# A nanobody against an AraC family transcriptional regulator

The starting design is a 113-residue nanobody that sits on a largely helical surface of an AraC family transcriptional regulator from Cyanophyceae. The structures and binding effects described here, however plausible, are computed rather than measured.

Target: MKPKTIEKIYEARARLVAQLESPPSVLELAQQVGLCDRTLRRGFRELFGTSVIGYLTQQRLYQAKDLLSQGNYTVAEVANNVGYSHLGHFSAAFRKQFGVSPKQWMLSN

Starting nanobody, numbered sequentially like the target: DVQLQASGGGSVQAGGSLRLSCVASQNLSPGDILGWYRQVPGSQRERVALIVDGYAFYAGSVEGRFTISRDNAKNSIYLQMNNLKPEDSAVYYCRAYDFPSYWGQGTQVTVSS

Predicted complex (target, then binder):
């Protein structure tokens, strides 16, 4: 992978993290950094070990875990804050990543 | 565990400046996700600045007034805050790593009109 391509993939990661609540599409993200979407997808797997959407999901779930630990929010408020419109989807993803439900995490923290 | 030490808070008149510092106990990697957050009592922490791979991002309320920077030699991140407003009064926290997250100790910023 060329050094300029590696730089653009790191910029794409930075842009994605800055926009977790309202992220660009994969195509929009590729356009923002001057890559075709195939190169962006390959670069994320090679450099970060996951898809663009997989990376977004991981970031949202770690942010949700931090918000739940603060104790000032309902599970629904946390889901909305990290960009989930469906509480059921959020809860399932959180359980898949961390092995416990968001409510159980909040209570045991 | 990585320890974070935030400093540079204090009291200042509106229109003034402050520079916050955050020193990590271990070397930070170039790929680390680093940022500054602030919290007013009764509210959630809000992100005011983020730096990732040398790219800086700001909340709209502070854009043009705040600058996040990184000094790899000193293992530190900074927040230069110019033209401070009473609305900027909060406890400021630094954060390192995206997986898992680490929070820094808070430093109080108080801006009087």
């Amino acid at each position: 992978m060329k050094p300029k391509t590696i730089e653009k993939i790191y910029e794409a990661r930075a842009r994605l993290v800055a926009q977790l609540e309202s992220p660009p599409s994969v195509l929009e993200l590729a356009q923002q950094v001057g890559l075709c979407d195939r190169t962006l997808r390959r670069g994320f797997r090679e450099l970060f070990g996951t898809s663009v959407i997989g990376y977004l999901t991981q970031q949202r779930l770690y942010q949700a875990k931090d918000l739940l630990s603060q104790g000032n929010y309902t599970v629904a408020e946390v889901a909305n804050n990290v960009g989930y419109s469906h509480l059921g989807h959020f809860s399932a993803a959180f359980r898949k990543q961390f092995g416990v439900s968001p409510k159980q995490w909040m209570l045991s923290n | 565990d990585v320890q974070l030490q935030a400093s540079g808070g204090g009291s200042v008149q509106a229109g003034g400046s402050l520079r916050l510092s955050c020193v990590a106990s271990q070397n930070l990697s170039p790929g680390d996700i680093l940022g500054w957050y602030r919290q007013v009592p009764g509210s959630q922490r809000e992100r005011v600045a983020l730096i990732v791979d040398g790219y800086a991002f700001y909340a709209g309320s502070v854009e043009g007034r705040f600058t996040i920077s990184r000094d790899n030699a000193k293992n530190s991140i900074y927040l230069q805050m110019n033209n401070l407003k009473p609305e900027d009064s909060a406890v400021y926290y630094c954060r390192a790593y995206d997986f898992p997250s680490y929070w820094g100790q808070g430093t109080q910023v108080t801006v009087s009109s």

The binder's I33, L50, V52, Y55 and F57 cover a helix carrying the target's A14, V17 and A18. The binder's D53 and the backbone of G31 engage the target's R13. From CDR3, R95 pairs with the target's D66, and D98 hydrogen-bonds to the target's Q59. In the framework, Q44 meets the target's Y73, and R47 bonds to the backbone of the target's A18.

## Step 1: S29D+L34V+F99L

The binder's S29 and L34 in CDR1 and F99 in CDR3 have no lasting contact with the target. Editing all three is predicted to leave a weaker binder. The variant cannot be placed reliably, and the old contacts do not explain the loss.

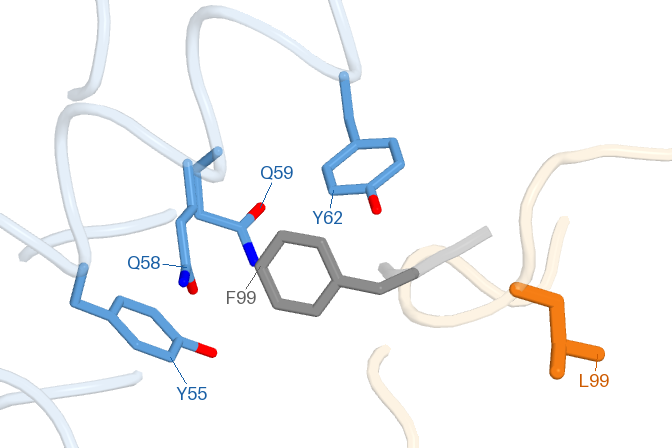
F99L is shown near the target's Y55, Q58, Q59 and Y62, with the variant overlaid on the earlier pose, the old side chain gray, the new one orange and target residues blue. Throughout, dashed lines are the polar contacts of just the one model drawn; the text counts only contacts that most of the models share.

## Step 2: S29D+F57Y+F99L

Here S29D and F99L accompany an edit to the binder's F57, a CDR2 ring lying against the target's A14, R15 and A18. Introducing the three lowers the predicted affinity, and the pose is uncertain. Only F57Y alters an established contact, which makes it a suspect, though it is not isolated here.

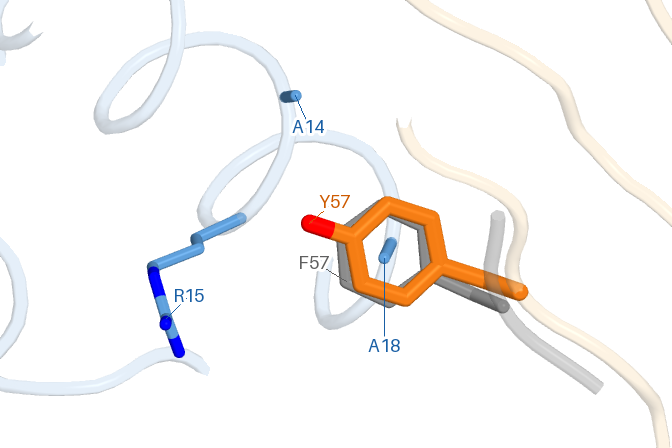
F57Y is shown with the target's A14, R15 and A18.

## Step 3: F57Y

The same ring over the target's A14, R15 and A18 now gains a hydroxyl with no other edit. Binding is expected to decrease sharply relative to the best design so far. No dependable pose emerges. The hydroxyl may crowd a close fit, or give up water without finding a hydrogen-bond partner.

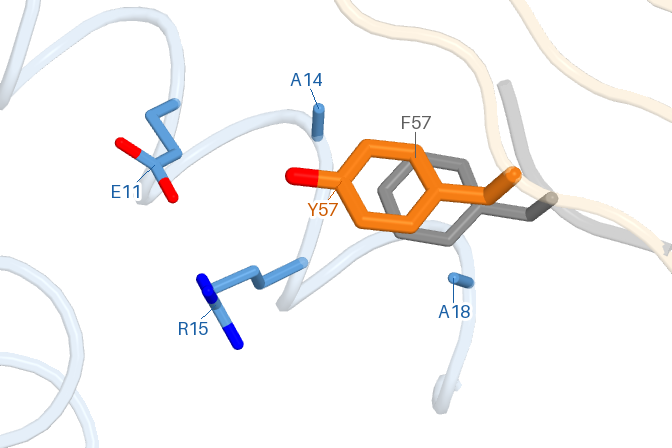
F57Y is shown with the target's E11, A14, R15 and A18.

## Step 4: D53Q

The binder's D53, in CDR2, rests against the target's Y10 and forms a salt bridge with its R13. Against the best design so far, D53Q likely loses on binding. Its placement is unresolved. Glutamine can still hydrogen-bond, but it is longer and lacks the charge that probably holds the arginine.

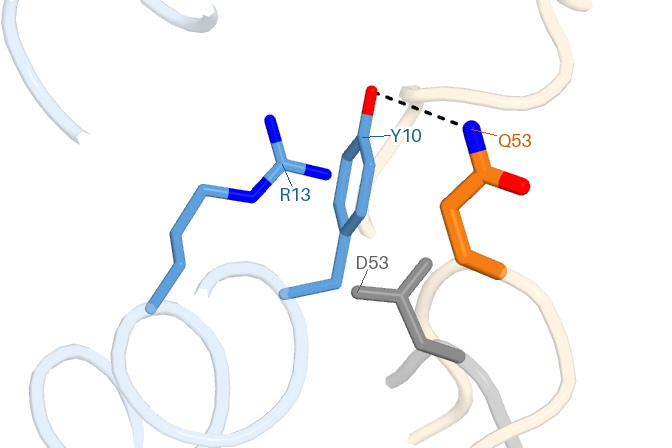
D53Q is shown with the target's Y10 and R13.

## Step 5: D98E+F99I+P100G

In the binder's CDR3, D98 bonds to the target's Q59, F99 has no stable partner and P100 grazes the target's Y62. With these edits introduced, predicted affinity holds about steady, and they are not kept. E98 forms a salt bridge with the target's R13 in place of the old bond, I99 brushes Y62 and G100 makes no lasting contact. Gains and losses may cancel.

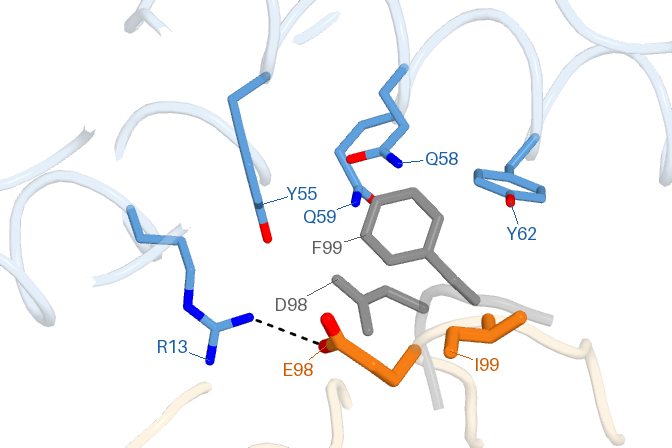
D98E and F99I are shown with the target's R13, Y55, Q58, Q59 and Y62.

## Step 6: V52P

The binder's V52, in CDR2, sits against the target's A14. V52P leaves a much weaker binder in the prediction, with no settled pose. Proline restricts the backbone and removes its amide hydrogen, so it may distort the loop that also presents D53.

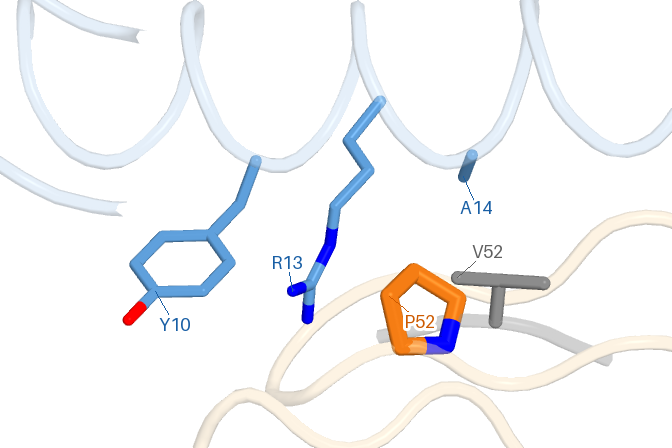
V52P is shown with the target's Y10, R13 and A14.

## Step 7: D53I

Isoleucine replaces the binder's aspartate beside the target's Y10 and R13. Introducing D53I lowers the computed affinity, and the binder cannot be positioned with certainty. Neither a polar nor a hydrophobic neutral side chain stands in for aspartate, which suggests that the salt bridge matters.

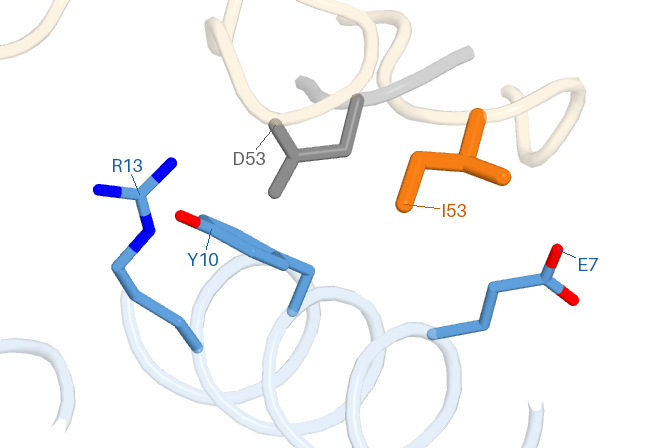
D53I is shown with the target's E7, Y10 and R13.

## Step 8: D98M

This edit removes the binder's carboxylate that bonds to the target's Q59. Binding is expected to stay roughly level with the best design so far, which is retained. M98 finds no regular partner, so the original hydrogen bond appears to contribute little.

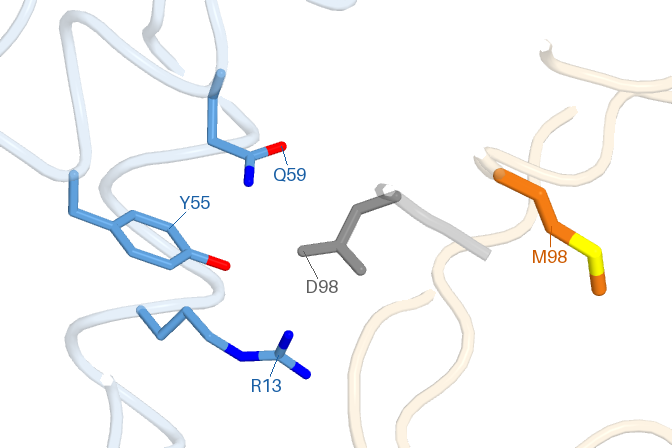
D98M is shown with the target's R13, Y55 and Q59.

## Step 9: G31S+Y55R+F57A

The binder's G31 bonds through its backbone to the target's R13. Its Y55 covers the target's E11 and A14, and its F57 covers A14, R15 and A18. Against the best design so far, the variant likely loses heavily on binding. It has no trustworthy pose. Removing both rings plausibly strips much of the nonpolar contact, although the three effects cannot be separated.

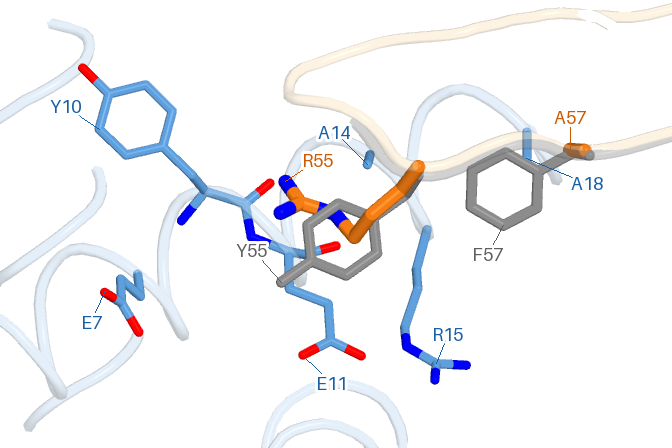
Y55R and F57A are shown with the target's E7, Y10, E11, A14, R15 and A18, with the variant overlaid on the earlier pose.

## Step 10: V52I+D53E+Y55W

These edits enlarge three CDR2 residues of the binder that together meet the target's Y10, E11, R13 and A14. With them introduced, predicted affinity falls and the pose is in doubt. Each keeps its general chemistry, so the combined bulk may be too much for this patch.

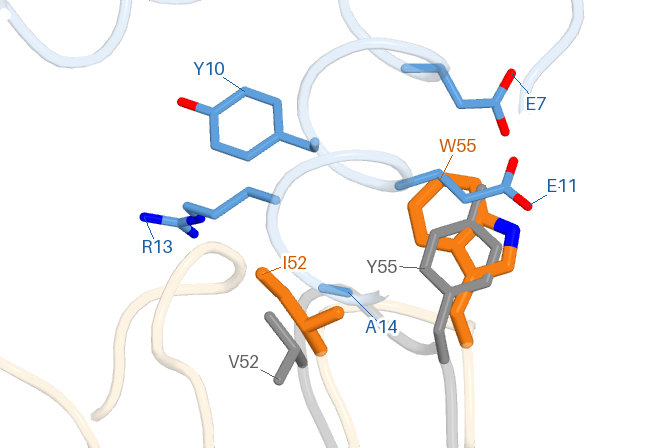
Y55W and V52I are shown with the target's E7, Y10, E11, R13 and A14.

## Step 11: D98Q+P100F+S101H

The binder's D98 bonds to the target's Q59, while P100 and S101 lightly touch the target's Y62 and D66, respectively. The edits leave a binder predicted to be about equally good, and are set aside. Q98 and F100 make no persistent contact, H101 lies against D66, and the binder's Y97 now bonds to Q59. CDR3 seems able to exchange contacts at little cost.

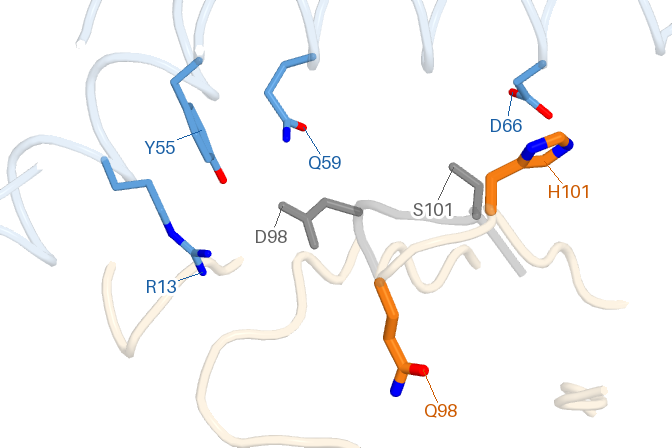
D98Q and S101H are shown with the target's R13, Y55, Q59 and D66.

## Step 12: P100G

The binder's P100, which just reaches the target's Y62, is now edited alone. Introducing P100G greatly raises the predicted affinity, making this the best design so far. Glycine has no stable contact itself, but the binder's R95 gains a hydrogen bond to the target's Q63, and F99 settles against the target's Q58 and Y62. Removing proline probably lets CDR3 fit better. The accompanying edits in step 5 apparently offset this benefit.

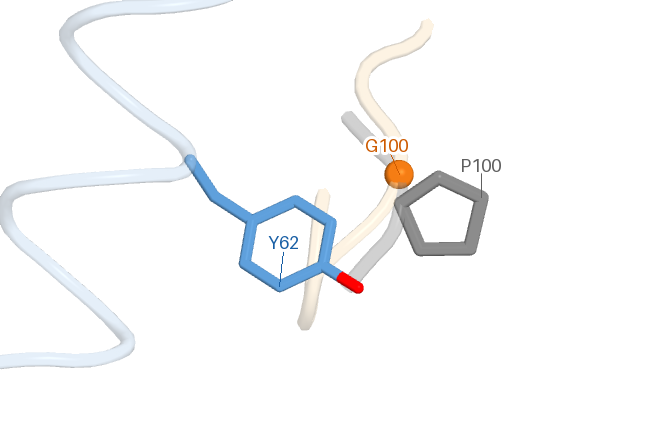
P100G is shown with the target's Y62.

## Step 13: Y55R

In the design carrying P100G, arginine replaces the binder's ring over the target's E11 and A14. Binding is expected to decrease steeply relative to the best design so far, and no clear pose is found. Although arginine could pair with E11, a flat ring probably covers the helix better than a flexible, charged chain.

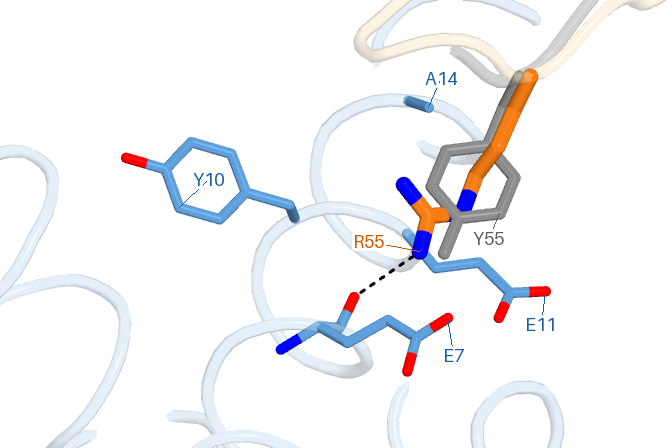
Y55R is shown with the target's E7, Y10, E11 and A14.

## Step 14: D53P+Y55R+F99M

Y55R is joined by edits to the binder's D53, beside the target's Y10 and R13, and F99, now against the target's Q58 and Y62. Compared with the best design so far, the trio likely loses on binding by a wide margin. The pose is again unreliable. Y55R alone could account for this, so little can be inferred about the other two.

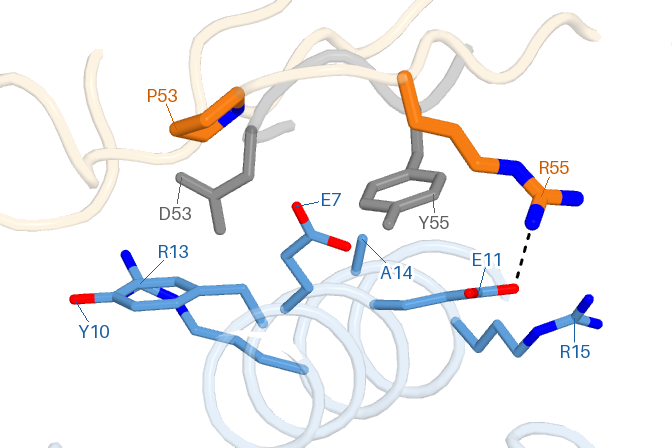
Y55R and D53P are shown with the target's E7, Y10, E11, R13, A14 and R15.

## Step 15: Y97G+F99L+G100E

The binder's Y97 skims the target's Q59 and Q63, F99 lies against the target's Q58 and Y62, and G100 has no fixed partner. With these edits introduced, predicted affinity rises, and all three are carried forward.

G97 makes no lasting contact, L99 preserves the packing, and E100 rests on Y62 while forming a salt bridge with the target's K65. The binder's D98 gains bonds to the target's R13 and Q59, whereas R95 loses those to Q63 and D66. The new charge pairs may outweigh the losses, but no single edit can be credited.

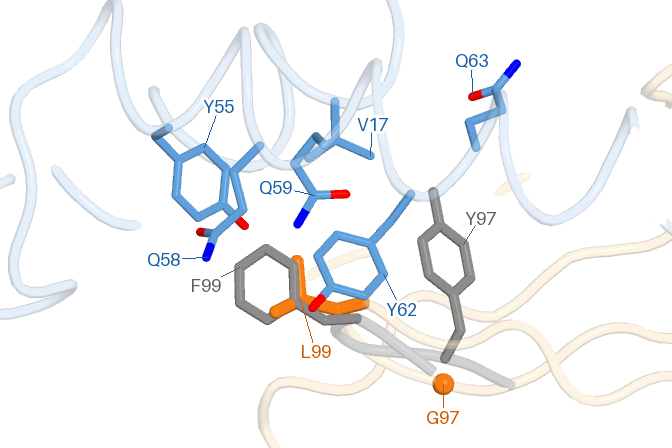
F99L and Y97G are shown with the target's V17, Y55, Q58, Q59, Y62 and Q63.

## Step 16: S101E

The binder's S101 lies against the target's D66. S101E is predicted to leave a far weaker binder than the best design so far, and is dropped. Glutamate keeps the contact but brings two negative charges close together. Repulsion is the likely cause, consistent with histidine being tolerated here in step 11.

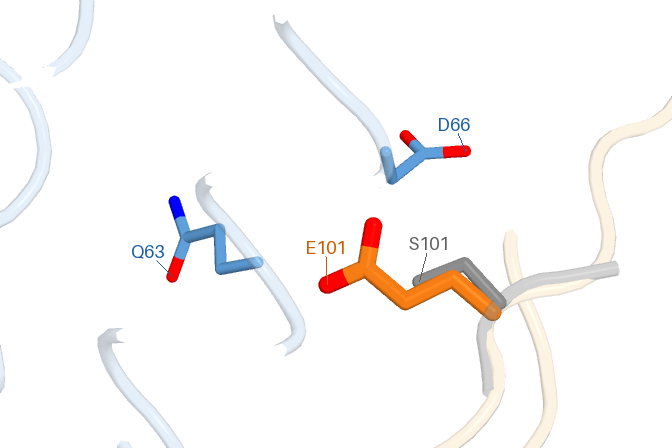
S101E is shown with the target's Q63 and D66.

## What the target asks of a binder

The best design overall comes from step 15 and differs from the start by Y97G+F99L+P100E. Its modelled interface is confident, and its predicted binding is far better than that of the start.

Final nanobody: DVQLQASGGGSVQAGGSLRLSCVASQNLSPGDILGWYRQVPGSQRERVALIVDGYAFYAGSVEGRFTISRDNAKNSIYLQMNNLKPEDSAVYYCRAGDLESYWGQGTQVTVSS

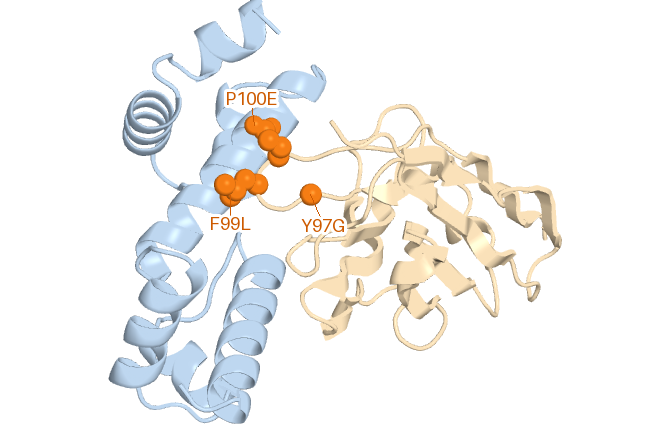
The whole final complex is shown with the target pale blue, the binder pale orange and side chains that differ from the start as orange spheres.

The predictions favor a close, largely nonpolar cover over the target's A14, V17 and A18, supplied by the binder's I33, L50, V52, Y55 and F57. They also favor aspartate at binder position 53, facing the target's R13. Every variant that edits CDR2 fares worse.

CDR3 offers more freedom. The favored loop has a hydrophobic residue at 99 against the target's Q58 and Y62, no proline at 100, and acids at 98 and 100 that reach the target's R13 and K65. A small neutral residue at 101 suits the target's D66, which also accepts a hydrogen bond from the binder's W103.

The predictions argue against proline at binder position 52, a neutral residue at 53, arginine at 55, an added hydroxyl at 57 and a negative charge at 101.